# Designing an antibody Fv against an archaeal DUF7352 domain-containing protein

Target sequence: MKIFKYELKITDYQSLYLFEGAKILHIAEQDGKLFLWALVNPVAKHSWTVKIRIVGKGDSFNDIEEFPDFLGTAIMRSGSLVFHVFANLETKKQ

Starting Fv: VH: QVQLQESGPGLVKPSQTLSLTCTVSAYSITSLSAWNWIRQHPGKGLEWIGYIDLLGSTYYNPSLKSRVTISRDTSKNQFSLKLSSVTAADTAVYYCARGDGRYTLASWGQGTTLTVSS VL: DIQMTQSPSSLSASVGDRVTITCRASQNLFDELAWYQQKPGKVPKPLIYSASKLASGVPSRFSGSGSGTDFTLTISSLQPEDVATYFCHQDLGNTSTFGAGTKLELK

This is the structural model for those sequences.
């Protein structure tokens, strides 16, 4: 098992493509970018699609039932930007 | 509903820098969106130029990267395209568009024709 | 850099025909493939996102399928208003690419 880092787009919706059996560990800013860390088995199938919803200032979040899994909050630019990252980890609870 | 409107000079001479501005209304450019430029050459398909995100980070088509700058002015709710050292091959209709992640390029401006001619 | 091969480049079909347009990518896109419709003299509009999901207001005769490198746009029964150029589009990662387009005409 290895820990991989995935850059997230600064968008309201995106998909992240993980290895089967991966475990999402953390959401944080690093070097001005938004990242997700996951514990992965790099010899497993690379076929798990995780739907991600990012919520920030000015955004509506009226579709919370589609993204029930909270992954974390990233605080960027010394606190002036805050992003809350949600996902649908459907098929299995984490 | 978000609205986007391109503006620019219409005509540019070879070797000059073209400069286009997209004015965004009914939506803030500081929201979680990607602010794109796309062009379409006469009778041809679509070519993605690049985008700027909420953080001000820019991402460009590798074939144009050496000549492209995308920037924003949050006080005017605008983002802009500069393309340097233009030739006749840069003649196209230029579009700005908002990427919202769900539809990729959900909302488009009406387009503005930019002609490079001596 | 991801290459997109769209085929055919043009086709003619009759009202009521089933129309199939394909897009092939040079690397795995998973489901990050969109389809756009551009009617003559109009701006492009989204048809399909995430390979198979219909954009808002798109008639159900349109469908998308595929994953990985091979994707298909289908019009189950062609209508006169479907005369347009169709583009596939990928935005995996931080850059994006359009296919060259498929011009659809009535016979």
């Amino acid at each position: 098992m290895k820990i991989f880092k995935y850059e997230l787009k600064i968008t309201d919706y995106q998909s992240l493509y993980l290895f089967e059996g991966a475990k999402i560990l953390h959401i944080a800013e690093q070097d001005g970018k938004l990242f997700l860390w996951a514990l992965v088995n790099p010899v497993a199938k690379h076929s798990w699609t995780v739907k991600i919803r990012i919520v920030g200032k000015g955004d509506s979040f009226n579709d919370i039932e589609e993204f029930p899994d909270f992954l974390g909050t990233a605080i960027m630019r010394s606190g002036s930007l805050v992003f809350h990252v949600f996902a649908n980890l459907e098929t299995k609870k984490q | 509903q978000v609205q986007l409107q391109e503006s620019g000079p219409g005509l540019v001479k070879p070797s000059q820098t073209l400069s286009l501005t997209c004015t965004v209304s009914a939506y803030s450019i500081t929201s979680l969106s990607a602010w794109n430029w796309i062009r379409q050459h006469p009778g041809k398909g679509l070519e993605w130029i690049g985008y700027i995100d909420l953080l001000g980070s820019t991402y460009y088509n590798p074939s144009l990267k050496s000549r492209v700058t995308i920037s924003r002015d949050t006080s005017k709710n605008q983002f802009s395209l500069k393309l340097s050292s233009v030739t006749a091959a840069d003649t196209a209709v230029y579009y700005c568009a908002r990427g919202d992640g769900r539809y990729t390029l959900a909302s488009w401006g009406q387009g503005t024709t930019l002609t490079v001619s001596s | 850099d991801i290459q997109m091969t769209q085929s055919p480049s043009s086709l003619s079909a009759s009202v009521g025909d089933r129309v199939t347009i394909t897009c092939r990518a040079s690397q795995n896109l998973f489901d990050e493939l969109a389809w756009y419709q551009q009617k003559p003299g109009k701006v492009p509009k989204p048809l399909i996102y995430s390979a198979s999901k219909l954009a808002s207001g798109v008639p159900s005769r349109f469908s998308g399928s595929g994953s990985g490198t091979d994707f298909t746009l289908t019009i189950s029964s062609l209508q006169p208003e479907d005369v347009a150029t169709y583009f596939c589009h990928q935005d995996l990662g931080n850059t994006s690419t359009f296919g060259a387009g498929t011009k659809l005409e009535l016979k």

All structures here are computed, and the effect of each change is inferred from those models rather than measured.

## The light-chain loops

Step 1. True or false: L:Gly93Tyr weakens binding to the target? (L: and H: mark the binder's light and heavy chains, each numbered sequentially; target residues have no prefix.)

Prediction: True. In CDR-L3, the backbone of L:Gly93 hydrogen bonds to Lys9, whereas tyrosine makes no lasting contact. Elsewhere, H:Arg98 gains a salt bridge to Asp12 and H:Leu55 leaves Met76. Glycine's small size or flexibility may allow the close approach to Lys9. The starting design remains the reference, the best so far, on which each step builds.

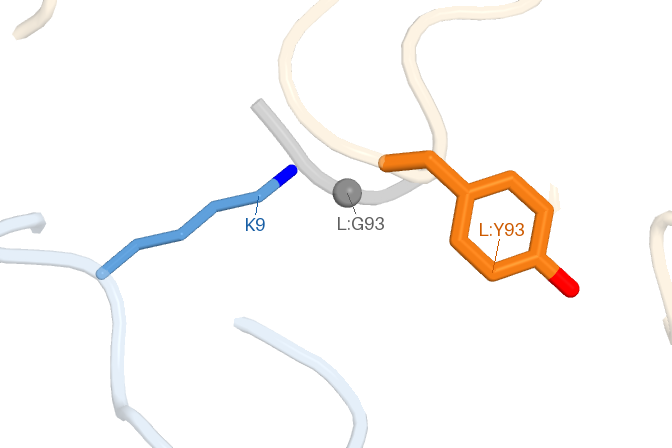
L:Gly93Tyr beside Lys9, with the old side chain in gray, the new one in orange and the target in blue. The close-ups each come from a single predicted structure, whose polar contacts are dashed; only those that persist from model to model count as bonds in the text.

Step 2. Does L:Glu32Thr weaken or strengthen the association?

Prediction: It strengthens it. This CDR-L1 residue gives up its packing against Tyr17 but keeps a hydrogen bond to it. Meanwhile, three backbone-to-backbone hydrogen bonds appear: H:Leu32 with Asp12, H:Ser33 with Ile10, and H:Asp100 with Tyr13. The shorter, neutral side chain may let the heavy chain settle closer. This variant becomes the reference.

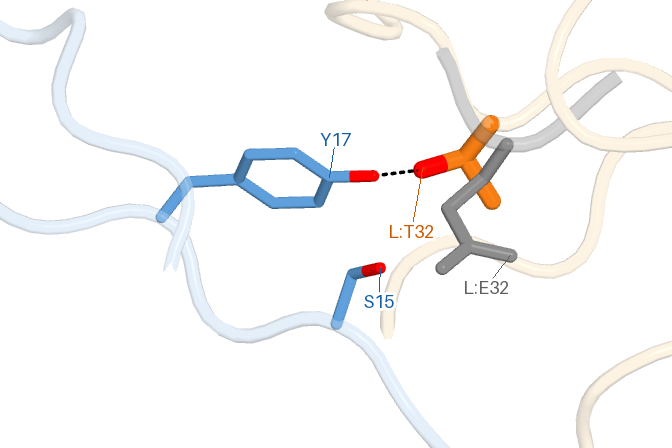
L:Glu32Thr with Ser15 and Tyr17.

## The heavy chain and the loop around Thr11

Step 3. What happens to binding with H:Ala34Leu?

Prediction: It likely goes up. Alanine at this CDR-H1 position only grazes Thr11, while leucine packs against it, probably filling spare room. H:Asp100 and H:Gly101 also gain backbone hydrogen bonds to Thr11. The leucine is carried forward.

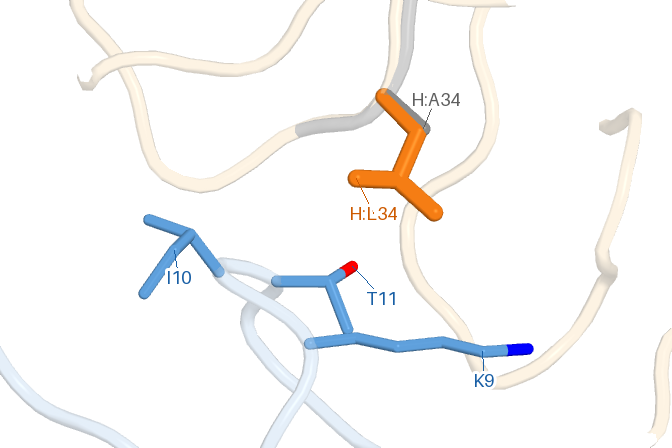
H:Ala34Leu next to Lys9, Ile10 and Thr11.

Step 4. True or false: H:Gly101Trp makes the Fv a stronger binder?

Prediction: False, it becomes much weaker. Tryptophan rests against Tyr13, but the glycine's backbone hydrogen bond to Thr11 disappears. One lost bond may not explain so large a drop; CDR-H3 may also need glycine's compactness here. The glycine stays.

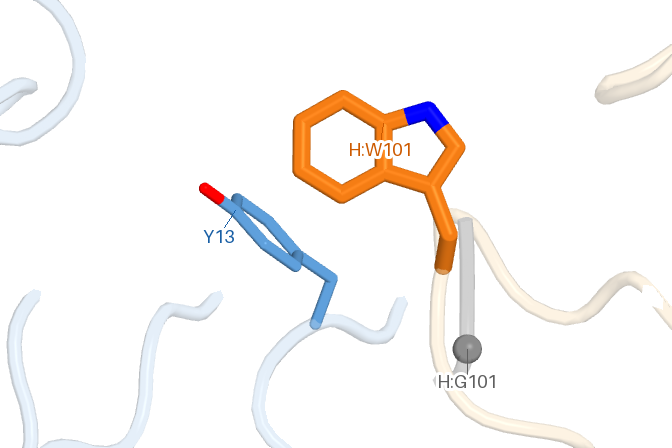
H:Gly101Trp near Tyr13, with the old binder laid onto the new pose.

Step 5. Does H:Ser33Lys loosen or tighten the complex?

Prediction: It tightens it. Serine in CDR-H1 makes only glancing contact with Ile10 and Thr11, whereas lysine lies against Asp12 and forms a salt bridge with it. H:Leu32 gains a backbone hydrogen bond to Thr11, and H:Leu55 reaches Phe83.

The charge pairing plausibly helps offset the losses: H:Leu54 leaves Leu81, and H:Asp100 and H:Gly101 give up their bonds to Thr11, which suggests those bonds are dispensable. The lysine joins the reference.

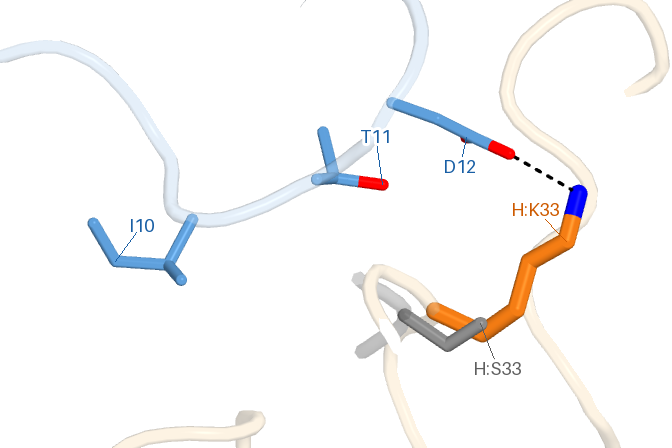
H:Ser33Lys alongside Ile10, Thr11 and Asp12.

Step 6. How does binding respond to H:Lys33Val?

Prediction: It likely goes down. Valine loses both the salt bridge and the packing with Asp12, and just brushes Ile10 and Thr11, much as serine does. This supports the idea that reach and positive charge are what count here. Lysine is kept.

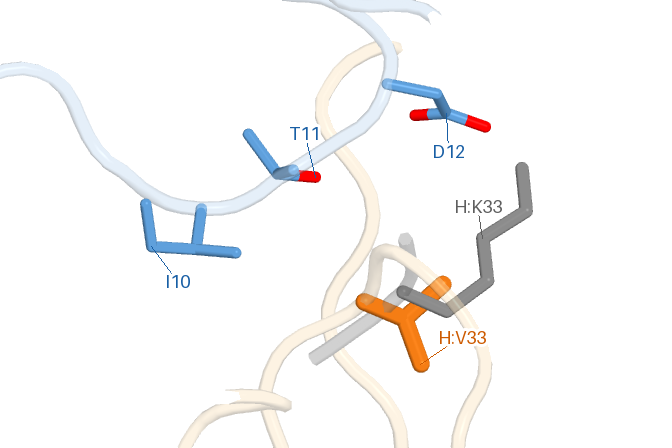
H:Lys33Val with Ile10, Thr11 and Asp12.

Step 7. True or false: H:Leu34Lys weakens binding?

Prediction: True, and by a lot. Lysine still contacts Thr11, but it brings a positive charge close to Lys9, and repulsion is a likely cause. H:Tyr59 also loses its hydrogen bond to Glu7, while L:Asp31 gains a salt bridge to Lys51. Neighboring binder positions can face very different chemistry, and this one keeps its leucine.

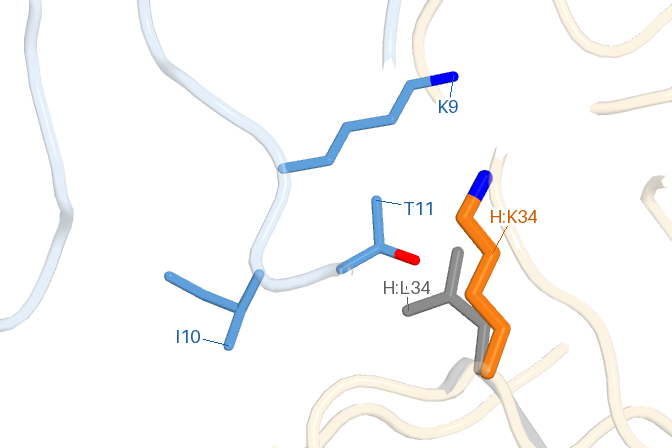
H:Leu34Lys beside Lys9, Ile10 and Thr11.

Step 8. Does H:Leu32Ile strengthen or weaken the association?

Prediction: It weakens it. From CDR-H1, leucine contacts Ile10, Thr11, Asp12, Ile54, Val55 and Phe83, and its backbone hydrogen bonds to Thr11 and Asp12. Isoleucine loses both bonds and the packing with Asp12 and Val55. The two are equally large, but isoleucine branches nearer the backbone, which may spoil the fit. The reference is unchanged.

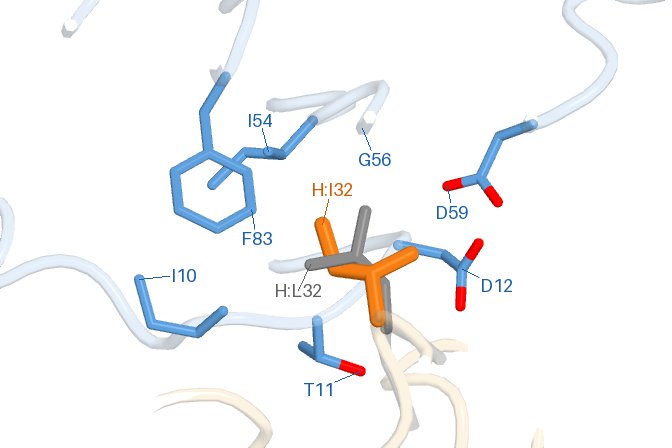
H:Leu32Ile among Ile10, Thr11, Asp12, Ile54, Gly56, Asp59 and Phe83.

Step 9. What happens to binding in the H:Leu34Phe variant?

Prediction: It likely falls. Phenylalanine keeps leucine's contact with Thr11 and adds one with Lys9, so no lost contact explains the result. The rigid ring may be too bulky for this spot. Leucine remains.

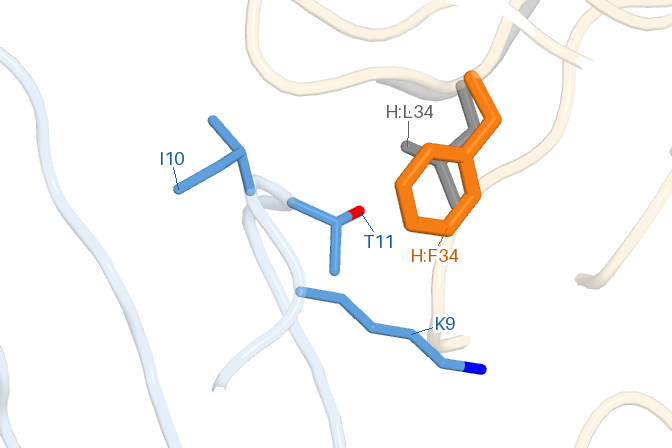
H:Leu34Phe with Lys9, Ile10 and Thr11.

## CDR-L1 and Tyr17

Step 10. True or false: L:Phe30Ile strengthens binding?

Prediction: False, it weakens it. Phenylalanine lies against Tyr17 and His46. Isoleucine keeps Tyr17 but trades His46 for Ser47, Trp48 and Thr49. Next door, L:Asp31 loses its hydrogen bond to Tyr17 and pairs with Lys51. A flat ring may suit the two aromatic partners better than a branched chain does, so the extra neighbors do not seem to help. Phenylalanine stays.

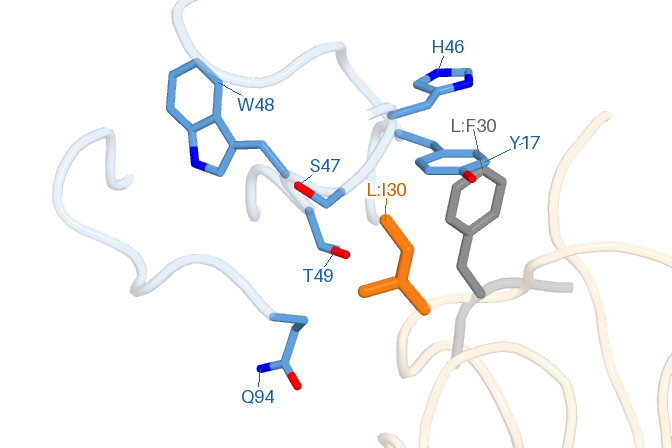
L:Phe30Ile with Tyr17, His46, Ser47, Trp48, Thr49 and Gln94.

Step 11. Does L:Phe30Lys weaken or strengthen the association?

Prediction: It weakens it. Lysine touches Tyr17 but not His46, and L:Asp31 again bridges to Lys51. Both replacements lose His46, which hints that spanning it and Tyr17 is the ring's contribution. The reference keeps L:Phe30.

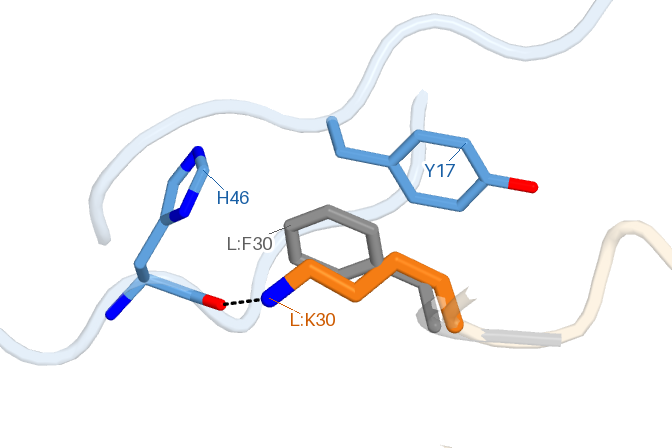
L:Phe30Lys near Tyr17 and His46.

## CDR-H1 and CDR-H2

Step 12. What does H:Leu34Trp do to binding?

Prediction: It likely drops sharply. Like phenylalanine, tryptophan contacts Lys9 as well as Thr11. L:Leu92 gains a backbone hydrogen bond to Lys9, but H:Tyr59 loses its bond to Glu7. The series suggests a space of limited size: alanine underfills it, leucine fits, and larger rings increasingly crowd it. Leucine is retained.

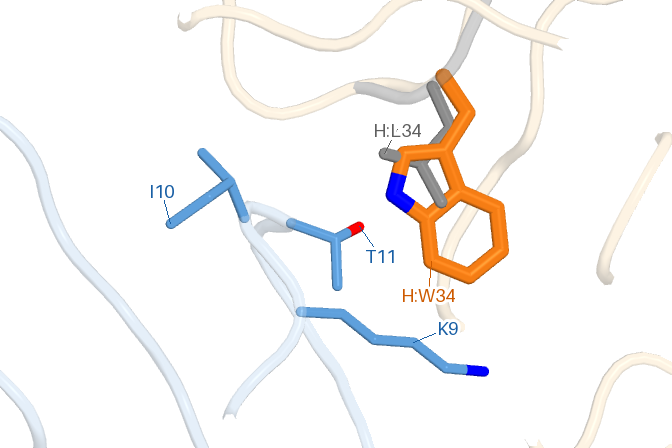
H:Leu34Trp beside Lys9, Ile10 and Thr11.

Step 13. True or false: H:Leu32Asp makes the Fv a weaker binder?

Prediction: True, far weaker. Aspartate keeps the backbone bond with Asp12 but loses the one to Thr11, along with all of leucine's packing. Its charge also sits near Asp12 and Asp59, probably adding repulsion to the loss of hydrophobic contact. H:Asp53 leaves Ile10 and H:Leu55 leaves Phe83, while the L:Asp31 bridge to Lys51 reappears. The change is dropped.

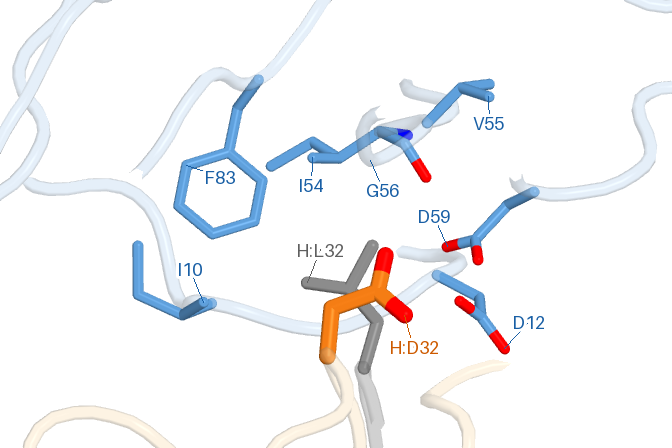
H:Leu32Asp among Ile10, Asp12, Ile54, Val55, Gly56, Asp59 and Phe83.

Step 14. Does H:Leu32Trp tighten or loosen the complex?

Prediction: It loosens it considerably. Tryptophan preserves both backbone bonds and most of leucine's packing, exchanging Val55 for Gly56. It even adds a hydrogen bond to Asp59, and L:Asp31 pairs with Lys51. These contacts do not account for the decline, though the large ring may strain a site that leucine fills comfortably. The reference holds.

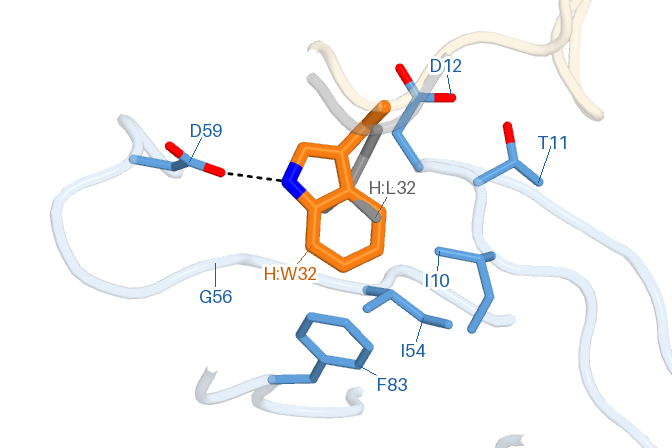
H:Leu32Trp among Ile10, Thr11, Asp12, Ile54, Gly56, Asp59 and Phe83.

Step 15. What happens to binding with H:Asp53Leu?

Prediction: It likely falls steeply. Aspartate in CDR-H2 sits against Ile10, yet leucine, though hydrophobic, only skims Ile10 and Lys9. H:Leu34 loses Thr11, H:Leu55 loses Phe83, and L:Asp91 loses its backbone bond to Lys9. New contacts form between H:Leu55 and Leu81, H:Asp100 and Tyr13, and L:Asp31 and Lys51. Such scattered shifts suggest that the aspartate helps position the surrounding loops, and it stays.

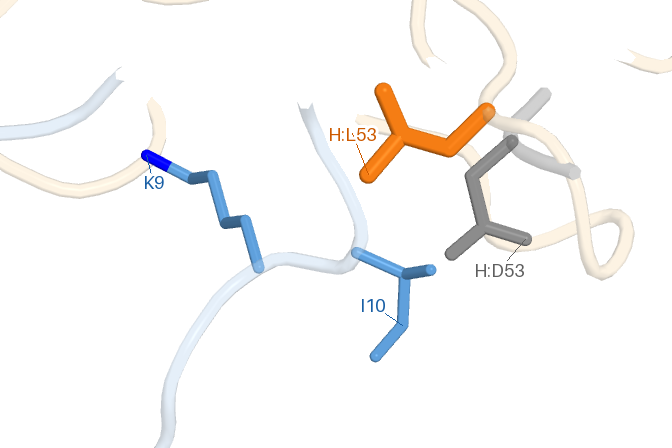
H:Asp53Leu next to Lys9 and Ile10.

## What this target wants from a binder

The best design is the reference from step 5, combining L:Glu32Thr, H:Ala34Leu and H:Ser33Lys. It is predicted to bind much better than the starting Fv, with a confidently modelled interface.

Final sequences: VH: QVQLQESGPGLVKPSQTLSLTCTVSAYSITSLKLWNWIRQHPGKGLEWIGYIDLLGSTYYNPSLKSRVTISRDTSKNQFSLKLSSVTAADTAVYYCARGDGRYTLASWGQGTTLTVSS VL: DIQMTQSPSSLSASVGDRVTITCRASQNLFDTLAWYQQKPGKVPKPLIYSASKLASGVPSRFSGSGSGTDFTLTISSLQPEDVATYFCHQDLGNTSTFGAGTKLELK

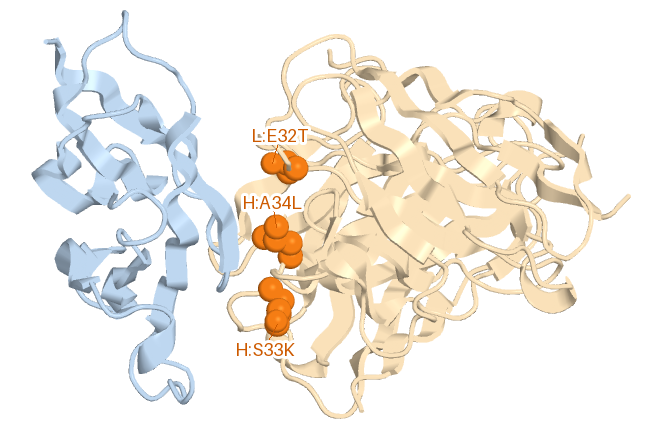
The final complex, with the target in pale blue, the binder in pale orange and the side chains that differ from the start as orange spheres.

The predictions favor a close fit between CDR-H1 and the target loop from Lys9 to Asp12. They favor H:Leu32 against the hydrophobic patch of Ile10, Ile54, Val55 and Phe83, the long, positive H:Lys33 beside Asp12, and the medium-sized, uncharged H:Leu34 against Thr11.

Around that core, they favor keeping H:Asp53 and the glycines H:Gly101 and L:Gly93. At Tyr17, they prefer the aromatic L:Phe30, which also reaches His46, and the small, polar L:Thr32. Other modelled contacts go untested, including H:Leu54 and H:Leu55 on Phe83 and the salt bridge from H:Arg102 to Glu66.

The predictions disfavor bulky rings in place of the CDR-H1 leucines or those glycines, a positive charge facing Lys9, and a negative one near Asp12 and Asp59. Nor do they reward added contacts as such: the salt bridge from L:Asp31 to Lys51 recurs in variants expected to bind more weakly. Matching each site's shape and charge appears to matter more.